Interviewer: The target is a bacterial ferritin-like diiron domain-containing protein.

Target sequence: MGTTGRAVVDLNVEELIADLRRAYLDELLAFYSYWITAAVAEGFHGEELAEHFKEEAAEELGHARKLAERILELGGNPVVHPKEWEAGAHAPWTAPRANWADADGMIQDQIKAEAGAIRAYNALAKKTFGKDPITYKLATELLEDEVGHEEFLENLLGPQRK

Starting minibinder: GDDDDDDDEEEEFLFDKIFGLTKQLLRAIKEGDKDKASKILEEFAKTVEKLKDIDVQFVFYYMMIFFLEHKGLDDLVVKLYEEMAKAY

Predicted complex (target, then binder):
């Protein structure tokens, strides 16, 4: 724990830790959603989808690591039992569709999850701007990544608008 | 080696193996083959054990527990806890 590093944060640090833990649980559920969806994906383009979602899962795990490190720096505890993950996160787990060949539906579900992540990191960035430069930097880096994830998924879905 | 690149390559290899085991497990579950699923969970736990970062090990264990509980596969949850106990 960084005593001075905690003391210079111009926010209620316990509330900040709670916000970071919520984001941390979001990332664990996102890692899980991508990993399991990648593992079940079948049918036309299912193998290509699986490879993309496996890569996305790895990135979300990297996000979770960065959030856990920040929580620890602030004197918090990132450990949460899996039964409590959904209650502690912003949104419940995005389960893969029952039709494992419904790649478009799976992509659409993950776009919705990424939109939620974008809103959450944007809010964290606004909350920390000028008050905690370290968390602000983390929030904007993760926001940038989630915006890229949304754009990537939208491109995979392609012209299937309507 | 002493830099992050070597650790990333080993982690990527183990991630690929864990991913393959996850696919095999989900197929065994879909087919209703509990004996096969149980054997795959053993190999899953043994592979996760090889990850250098213990926090990442627990992320994979907890992910699998969460999935199995969400599917109502309590026998397999117990099996995974038993395999974890052997590792620790």
């Amino acid at each position: 724990m960084g005593t001075t590093g905690r003391a210079v944060v111009d926010l209620n640090v316990e509330e900040l830790i709670a916000d970071l833990r919520r984001a941390y649980l979001d990332e664990l559920l996102a890692f899980y959603s991508y990993w399991i969806t990648a593992a079940v994906a079948e049918g036309f383009h299912g193998e290509e989808l699986a490879e993309h979602f496996k890569e996305e899962a790895a990135e979300e795990l990297g996000h979770a690591r960065k959030l856990a490190e920040r929580i620890l720096e602030l004197g918090g505890n990132p450990v949460v039992h899996p039964k409590e993950w959904e209650a502690g996160a912003h949104a419940p787990w995005t389960a893969p569709r029952a039709n494992w060949a419904d790649a478009d539906g799976m992509i659409q579900d993950q776009i919705k999850a990424e939109a939620g992540a974008i809103r959450a990191y944007n809010a964290l960035a606004k909350k920390t701007f000028g008050k905690d430069p370290i968390t602000y930097k983390l929030a904007t880096e993760l926001l940038e990544d989630e915006v890229g994830h949304e754009e990537f998924l939208e491109n995979l879905l392609g012209p299937q608008r309507k | 080696g002493d830099d992050d690149d070597d650790d990333d390559e080993e982690e990527e290899f183990l991630f690929d193996k864990i991913f393959g085991l996850t696919k095999q497990l989900l197929r065994a579950i879909k087919e209703g083959d509990k004996d096969k699923a149980s054997k795959i969970l053993e190999e899953f736990a043994k592979t996760v054990e090889k990850l250098k970062d213990i926090d990442v090990q627990f992320v994979f264990y907890y992910m699998m527990i969460f999935f199995l509980e969400h599917k109502g596969l309590d026998d397999l949850v117990v099996k995974l806890y038993e395999e974890m106990a052997k590792a620790y």

Designer: All structures and binding effects here are computed by a model, not measured.

Interviewer: The first step mutates the binder with F19D/K23Q/L26D/F66Y. Phe19, Lys23 and Leu26 gather around target Ala39, with Phe19 also on Trp35, while Phe66 lies against target Tyr32, Pro82 and Trp93. What happens to the interaction?

Designer: It is predicted to loosen drastically, leaving no reliable placement for the binder. Putting aspartates against a nonpolar surface is probably costly, though no mutation is isolated.

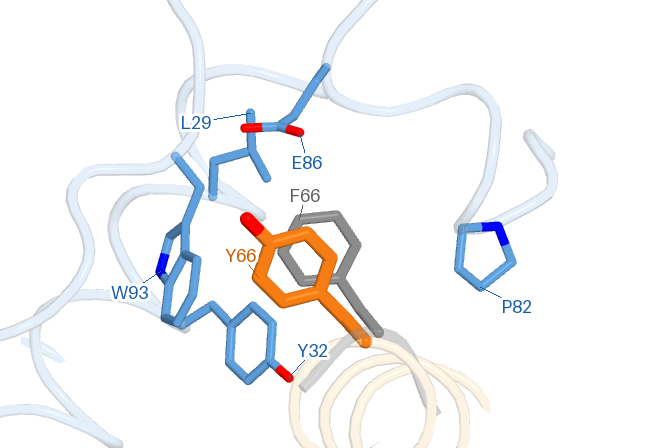
F66Y overlaid on the earlier pose near target Tyr32, Pro82 and Trp93, with the old side chain gray, the new orange and target residues blue. Only one of the repeated predictions is pictured each time, with dashes for its possible hydrogen bonds; a bond that most other predictions lack is treated as absent in the text.

Interviewer: Next is I18F/L26F/M63Q/E69R. In order, the old residues touch target Trp35; Ala39 and Val40; Phe31, Tyr32 and Trp35; and Lys83. Is binding better?

Designer: No, it's predicted to be far worse, and the pose is uncertain. Polar glutamine may suit that aromatic cluster poorly, or the phenylalanines may crowd it.

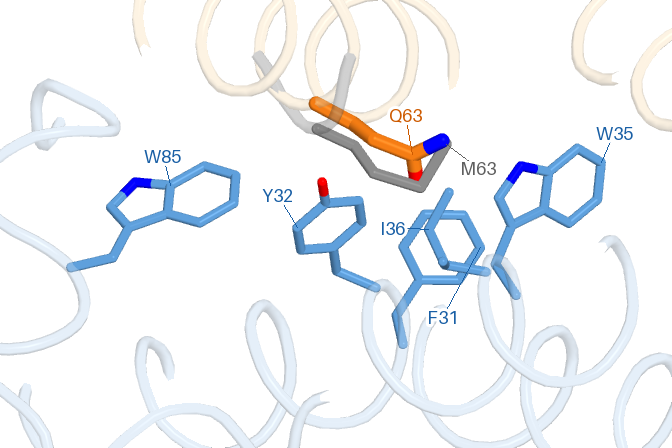
M63Q beside target Phe31, Tyr32 and Trp35.

Interviewer: Would F19I/H70L compromise the binder's hold? Phe19 covers target Trp35, Ala38, Ala39 and Lys54, and His70 meets target Trp93.

Designer: Yes, severely, in the prediction, and no convincing pose emerges. Both replacements are hydrophobic, so greasiness alone seems insufficient. Phe19's flat ring may matter.

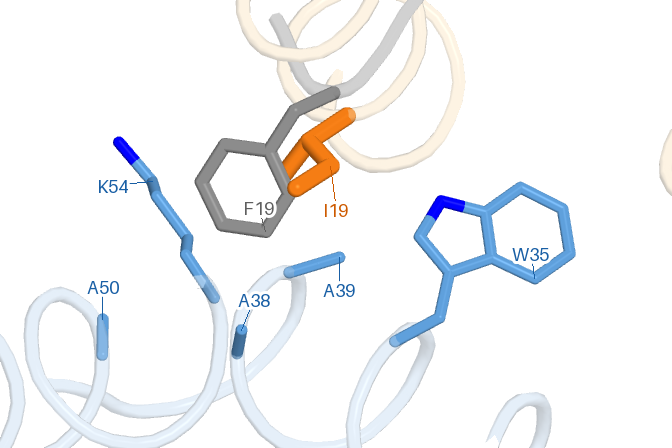
F19I near target Trp35, Ala38, Ala39 and Lys54.

Interviewer: In V59F/E69R, the valine sits against target Leu28, Phe31 and Leu61, and the glutamate against target Lys83. Is this a stronger binder?

Designer: No, it's modelled as much weaker, so the starting design remains the current lead. Phe59 keeps those neighbours and reaches target Trp85, but may be too bulky. Arg69 hardly meets target Lys83, whose like charge could repel it.

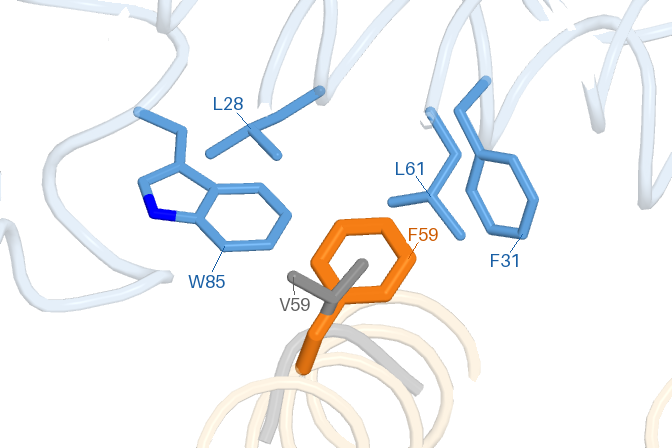
V59F among target Leu28, Phe31, Leu61 and Trp85.

Interviewer: Take K30R/Y62D. Lys30 forms a salt bridge with target Glu42 and touches Trp100, while Tyr62 rests on target Pro82 and Trp85. What does that do to the interaction?

Designer: It tightens it, by prediction, and both mutations enter the current lead. The new residues keep the same partners, so the contacts don't explain the gain.

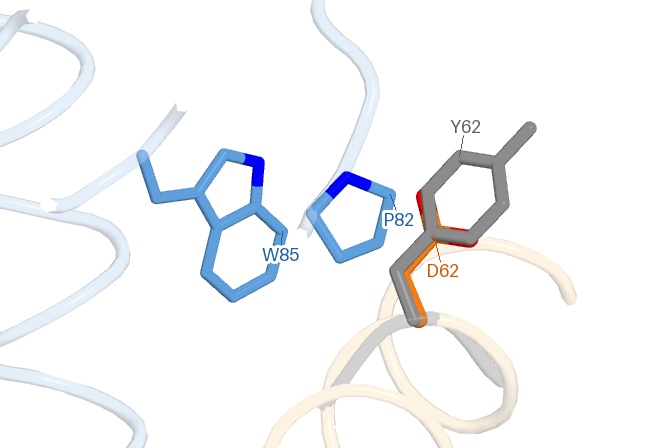
Y62D beside target Pro82 and Trp85.

Interviewer: Binder Phe15 and Ile18, on the first helix, both lean on target Trp35. Is binding better after F15L/I18R?

Designer: No, computed binding is far worse. Leu15 still meets the tryptophan, but Arg18 only grazes it, and binder Leu26 and Arg27 let go of target Ala39. A long, charged side chain may unsettle this helix.

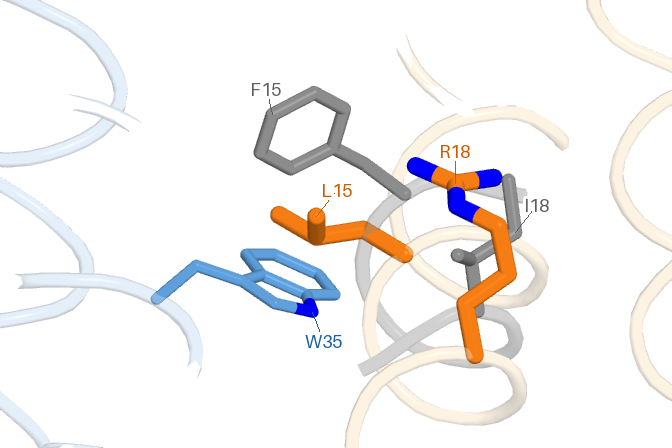
F15L/I18R beside target Trp35.

Interviewer: Would F66G/E69M compromise the hold? Phe66 nestles among target Leu29, Tyr32, Pro82, Trp85, Glu86 and Trp93, and Glu69 touches target Lys83.

Designer: Yes, the predicted hold weakens. Gly66 barely reaches target Tyr32, and Met69 only brushes Lys83. Glycine likely leaves the pocket empty, and it also tends to destabilize helices.

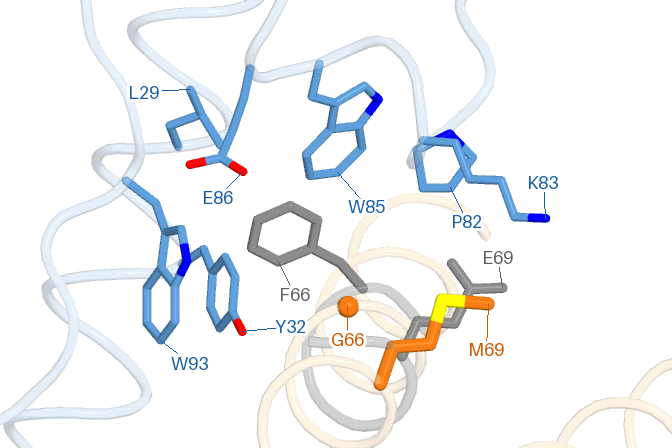
F66G/E69M near target Tyr32, Pro82, Lys83 and Trp93.

Interviewer: R27E/F66E changes that same phenylalanine, plus Arg27, which hydrogen-bonds to the target backbone at Ala39 and Val40 and pairs with Glu42. Is this variant stronger?

Designer: No, it's expected to be much weaker. Glu27 has no lasting target contact, and Glu66 retains only target Tyr32. Both bring negative charge near target glutamates, which plausibly adds to the lost packing.

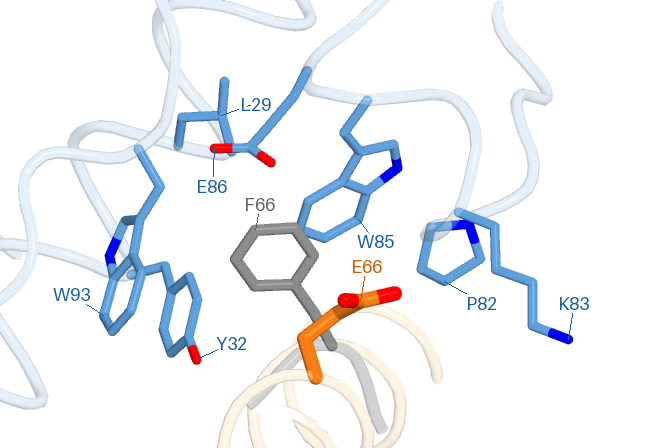
F66E near target Tyr32, Glu86 and Trp93.

Interviewer: Now D55I/F60M, on the binder's third helix. Asp55 has no steady partner, and Phe60 lies against target Phe31 and Trp35. What happens to the interaction?

Designer: It tightens in the model, and this becomes the current lead. Ile55 packs against target Arg65 and Ala68, Met60 keeps both aromatic neighbours, and binder Phe15 gains target Lys54 and Ala58. Extra nonpolar contact and a flexible methionine could each help.

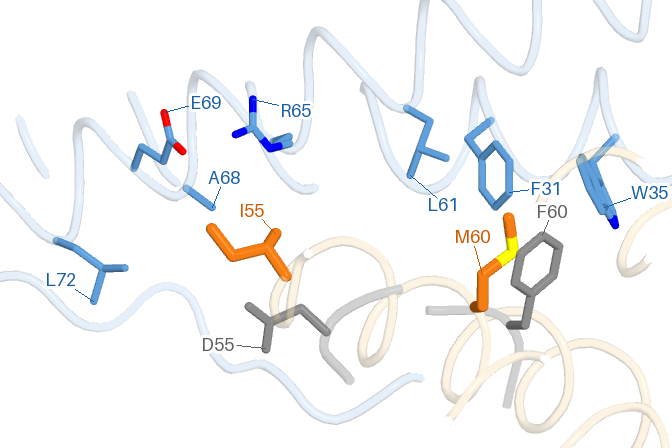
D55I/F60M near target Phe31, Trp35, Arg65 and Ala68.

Interviewer: In this lead, binder Glu69 has no consistent contact, and His70 skims target Glu86 and Trp93. Is binding better after E69F/H70N?

Designer: Not better; predicted binding is about the same, so neither is kept. Phe69 picks up target Lys83, while Asn70 makes no steady contact. Perhaps these small changes cancel.

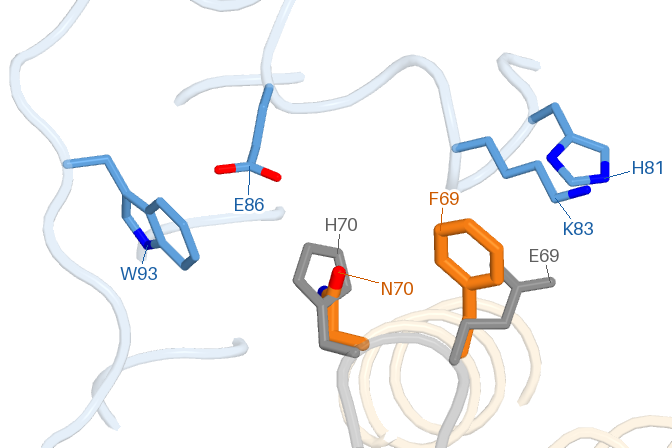
E69F/H70N near target Lys83, Glu86 and Trp93.

Interviewer: Would I18A/D53N/V59I/H70K compromise the hold? Ile18 touches target Trp35, loop residue Asp53 pairs with target Arg65, Val59 meets target Leu28, Phe31 and Leu61, and His70 skims target Glu86 and Trp93.

Designer: Unlikely; the predicted hold tightens, and all four join the current lead. Ala18 still touches target Trp35. Asn53 trades its salt bridge for a hydrogen bond to target Glu69, Ile59 extends to target Ala64, and Lys70 forms a salt bridge with target Glu86. Snugger filling and complementary charge may both contribute, but the credit can't be divided.

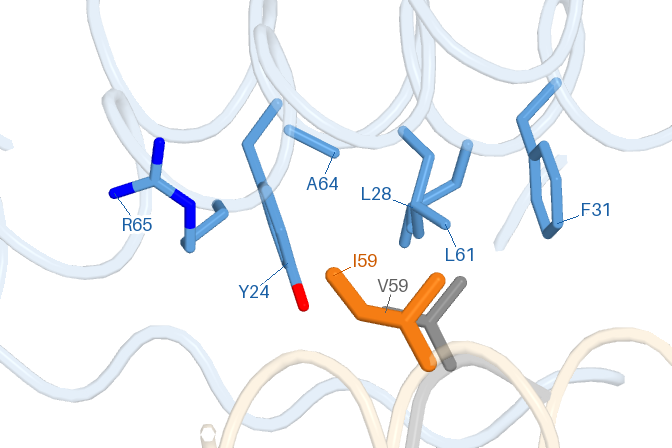
V59I among target Leu28, Phe31, Leu61 and Ala64.

Interviewer: With F66I/E69F, the binder's Phe66 starts in its pocket between target Leu29, Tyr32 and Trp93, and its Glu69 is back on target Lys83. Is the variant stronger?

Designer: No, it's predicted to be weaker. Ile66 keeps target Tyr32, Pro82 and Trp85 but loses Leu29, Glu86 and Trp93, and Phe69 finds no stable partner. Since E69F appeared earlier in a neutral pair, suspicion falls on isoleucine's shorter reach.

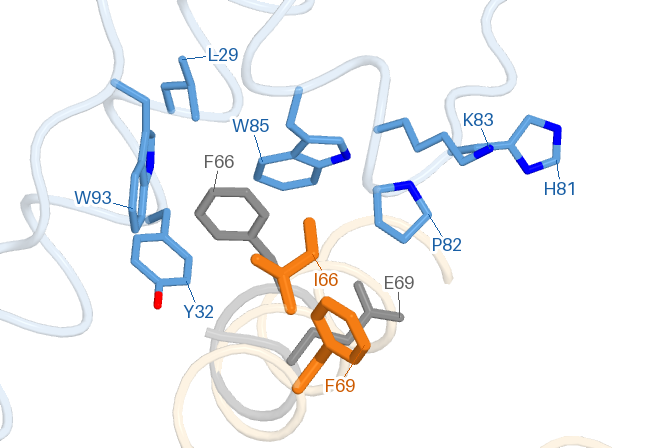
F66I/E69F near target Tyr32, Pro82, Lys83 and Trp93.

Interviewer: Consider I59P/I65P. Ile59 fills the space by target Leu28, Phe31, Leu61 and Ala64, and Ile65 touches target Pro82. What does this do to the interaction?

Designer: It loosens the modelled interaction. Pro59 gains a backbone hydrogen bond to target Tyr32 but gives up Ala64, and Pro65 loses contact. Proline lacks the backbone NH a helix relies on, so the third helix may distort.

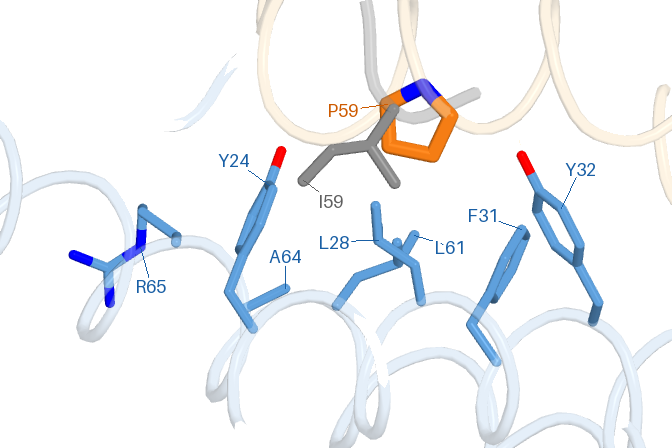
I59P near target Phe31, Tyr32, Leu61 and Ala64.

Interviewer: Is binding better after F15D/F67N? Phe15 spans target Trp35, Lys54, Ala58 and Leu61, and Phe67 lies on target Tyr32 and Ile36.

Designer: No, it's computed to be far worse. Asp15 scarcely touches target Trp35, and Asn67 hydrogen-bonds to target Tyr32 but loses Ile36. That bond probably cannot repay the loss of so much nonpolar surface.

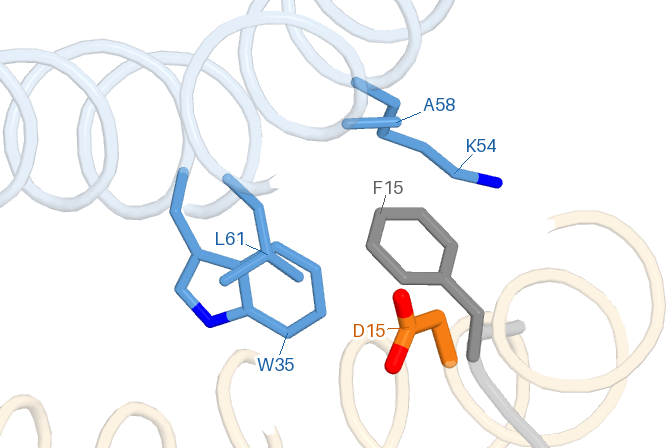
F15D near target Trp35, Lys54, Ala58 and Leu61.

Interviewer: Would T22R/F66W compromise the hold? Thr22 packs against and hydrogen-bonds to target Trp35, and Phe66 occupies its pocket by target Tyr32 and Trp93.

Designer: Yes, the predicted hold falls sharply, with no trustworthy pose. Either larger side chain might overfill its site.

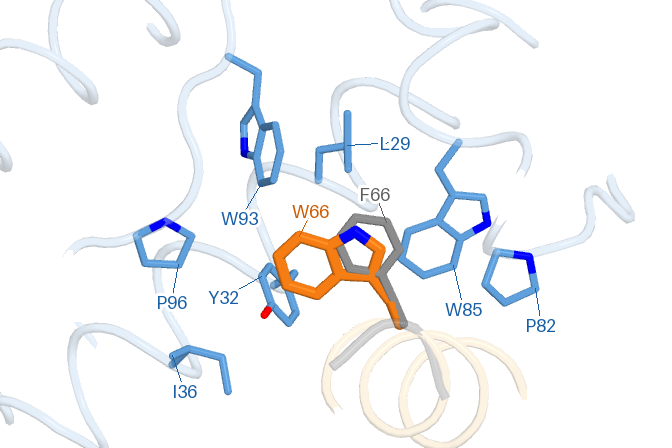
F66W overlaid on the earlier pose near target Tyr32, Trp85 and Trp93.

Interviewer: Which design comes out best?

Designer: The one carrying I18A/K30R/D53N/D55I/V59I/F60M/Y62D/H70K. Its predicted binding is far better than the start's, with a confidently modelled interface.

Final sequence: GDDDDDDDEEEEFLFDKAFGLTKQLLRAIREGDKDKASKILEEFAKTVEKLKNIIVQFIMYDMMIFFLEKKGLDDLVVKLYEEMAKAY

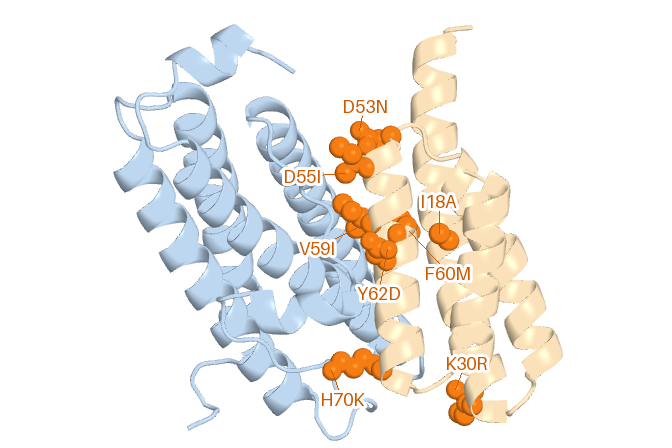
The final complex, with the target pale blue, the binder pale orange and side chains that differ from the start as orange spheres.

Interviewer: What does this target want from a binder?

Designer: The predictions favor two helices covering the target's aromatic surface around Phe31, Tyr32 and Trp35. On the binder's first helix, keep Phe15 and Phe19, a compact residue at 18, and Thr22 for its hydrogen bond. On the third, they favor medium-sized nonpolar side chains at 55, 59, 60 and 63, with phenylalanine at 66 and 67. Every variant replacing Phe66 fares worse, though each carries other mutations.

Around the rim, the favored design pairs binder Asp16, Lys23 and Lys70 with target Lys54, Glu42 and Glu86, respectively. The predictions argue against charges in the nonpolar core, oversized residues at 22, 59 or 66, and proline or glycine within the third helix.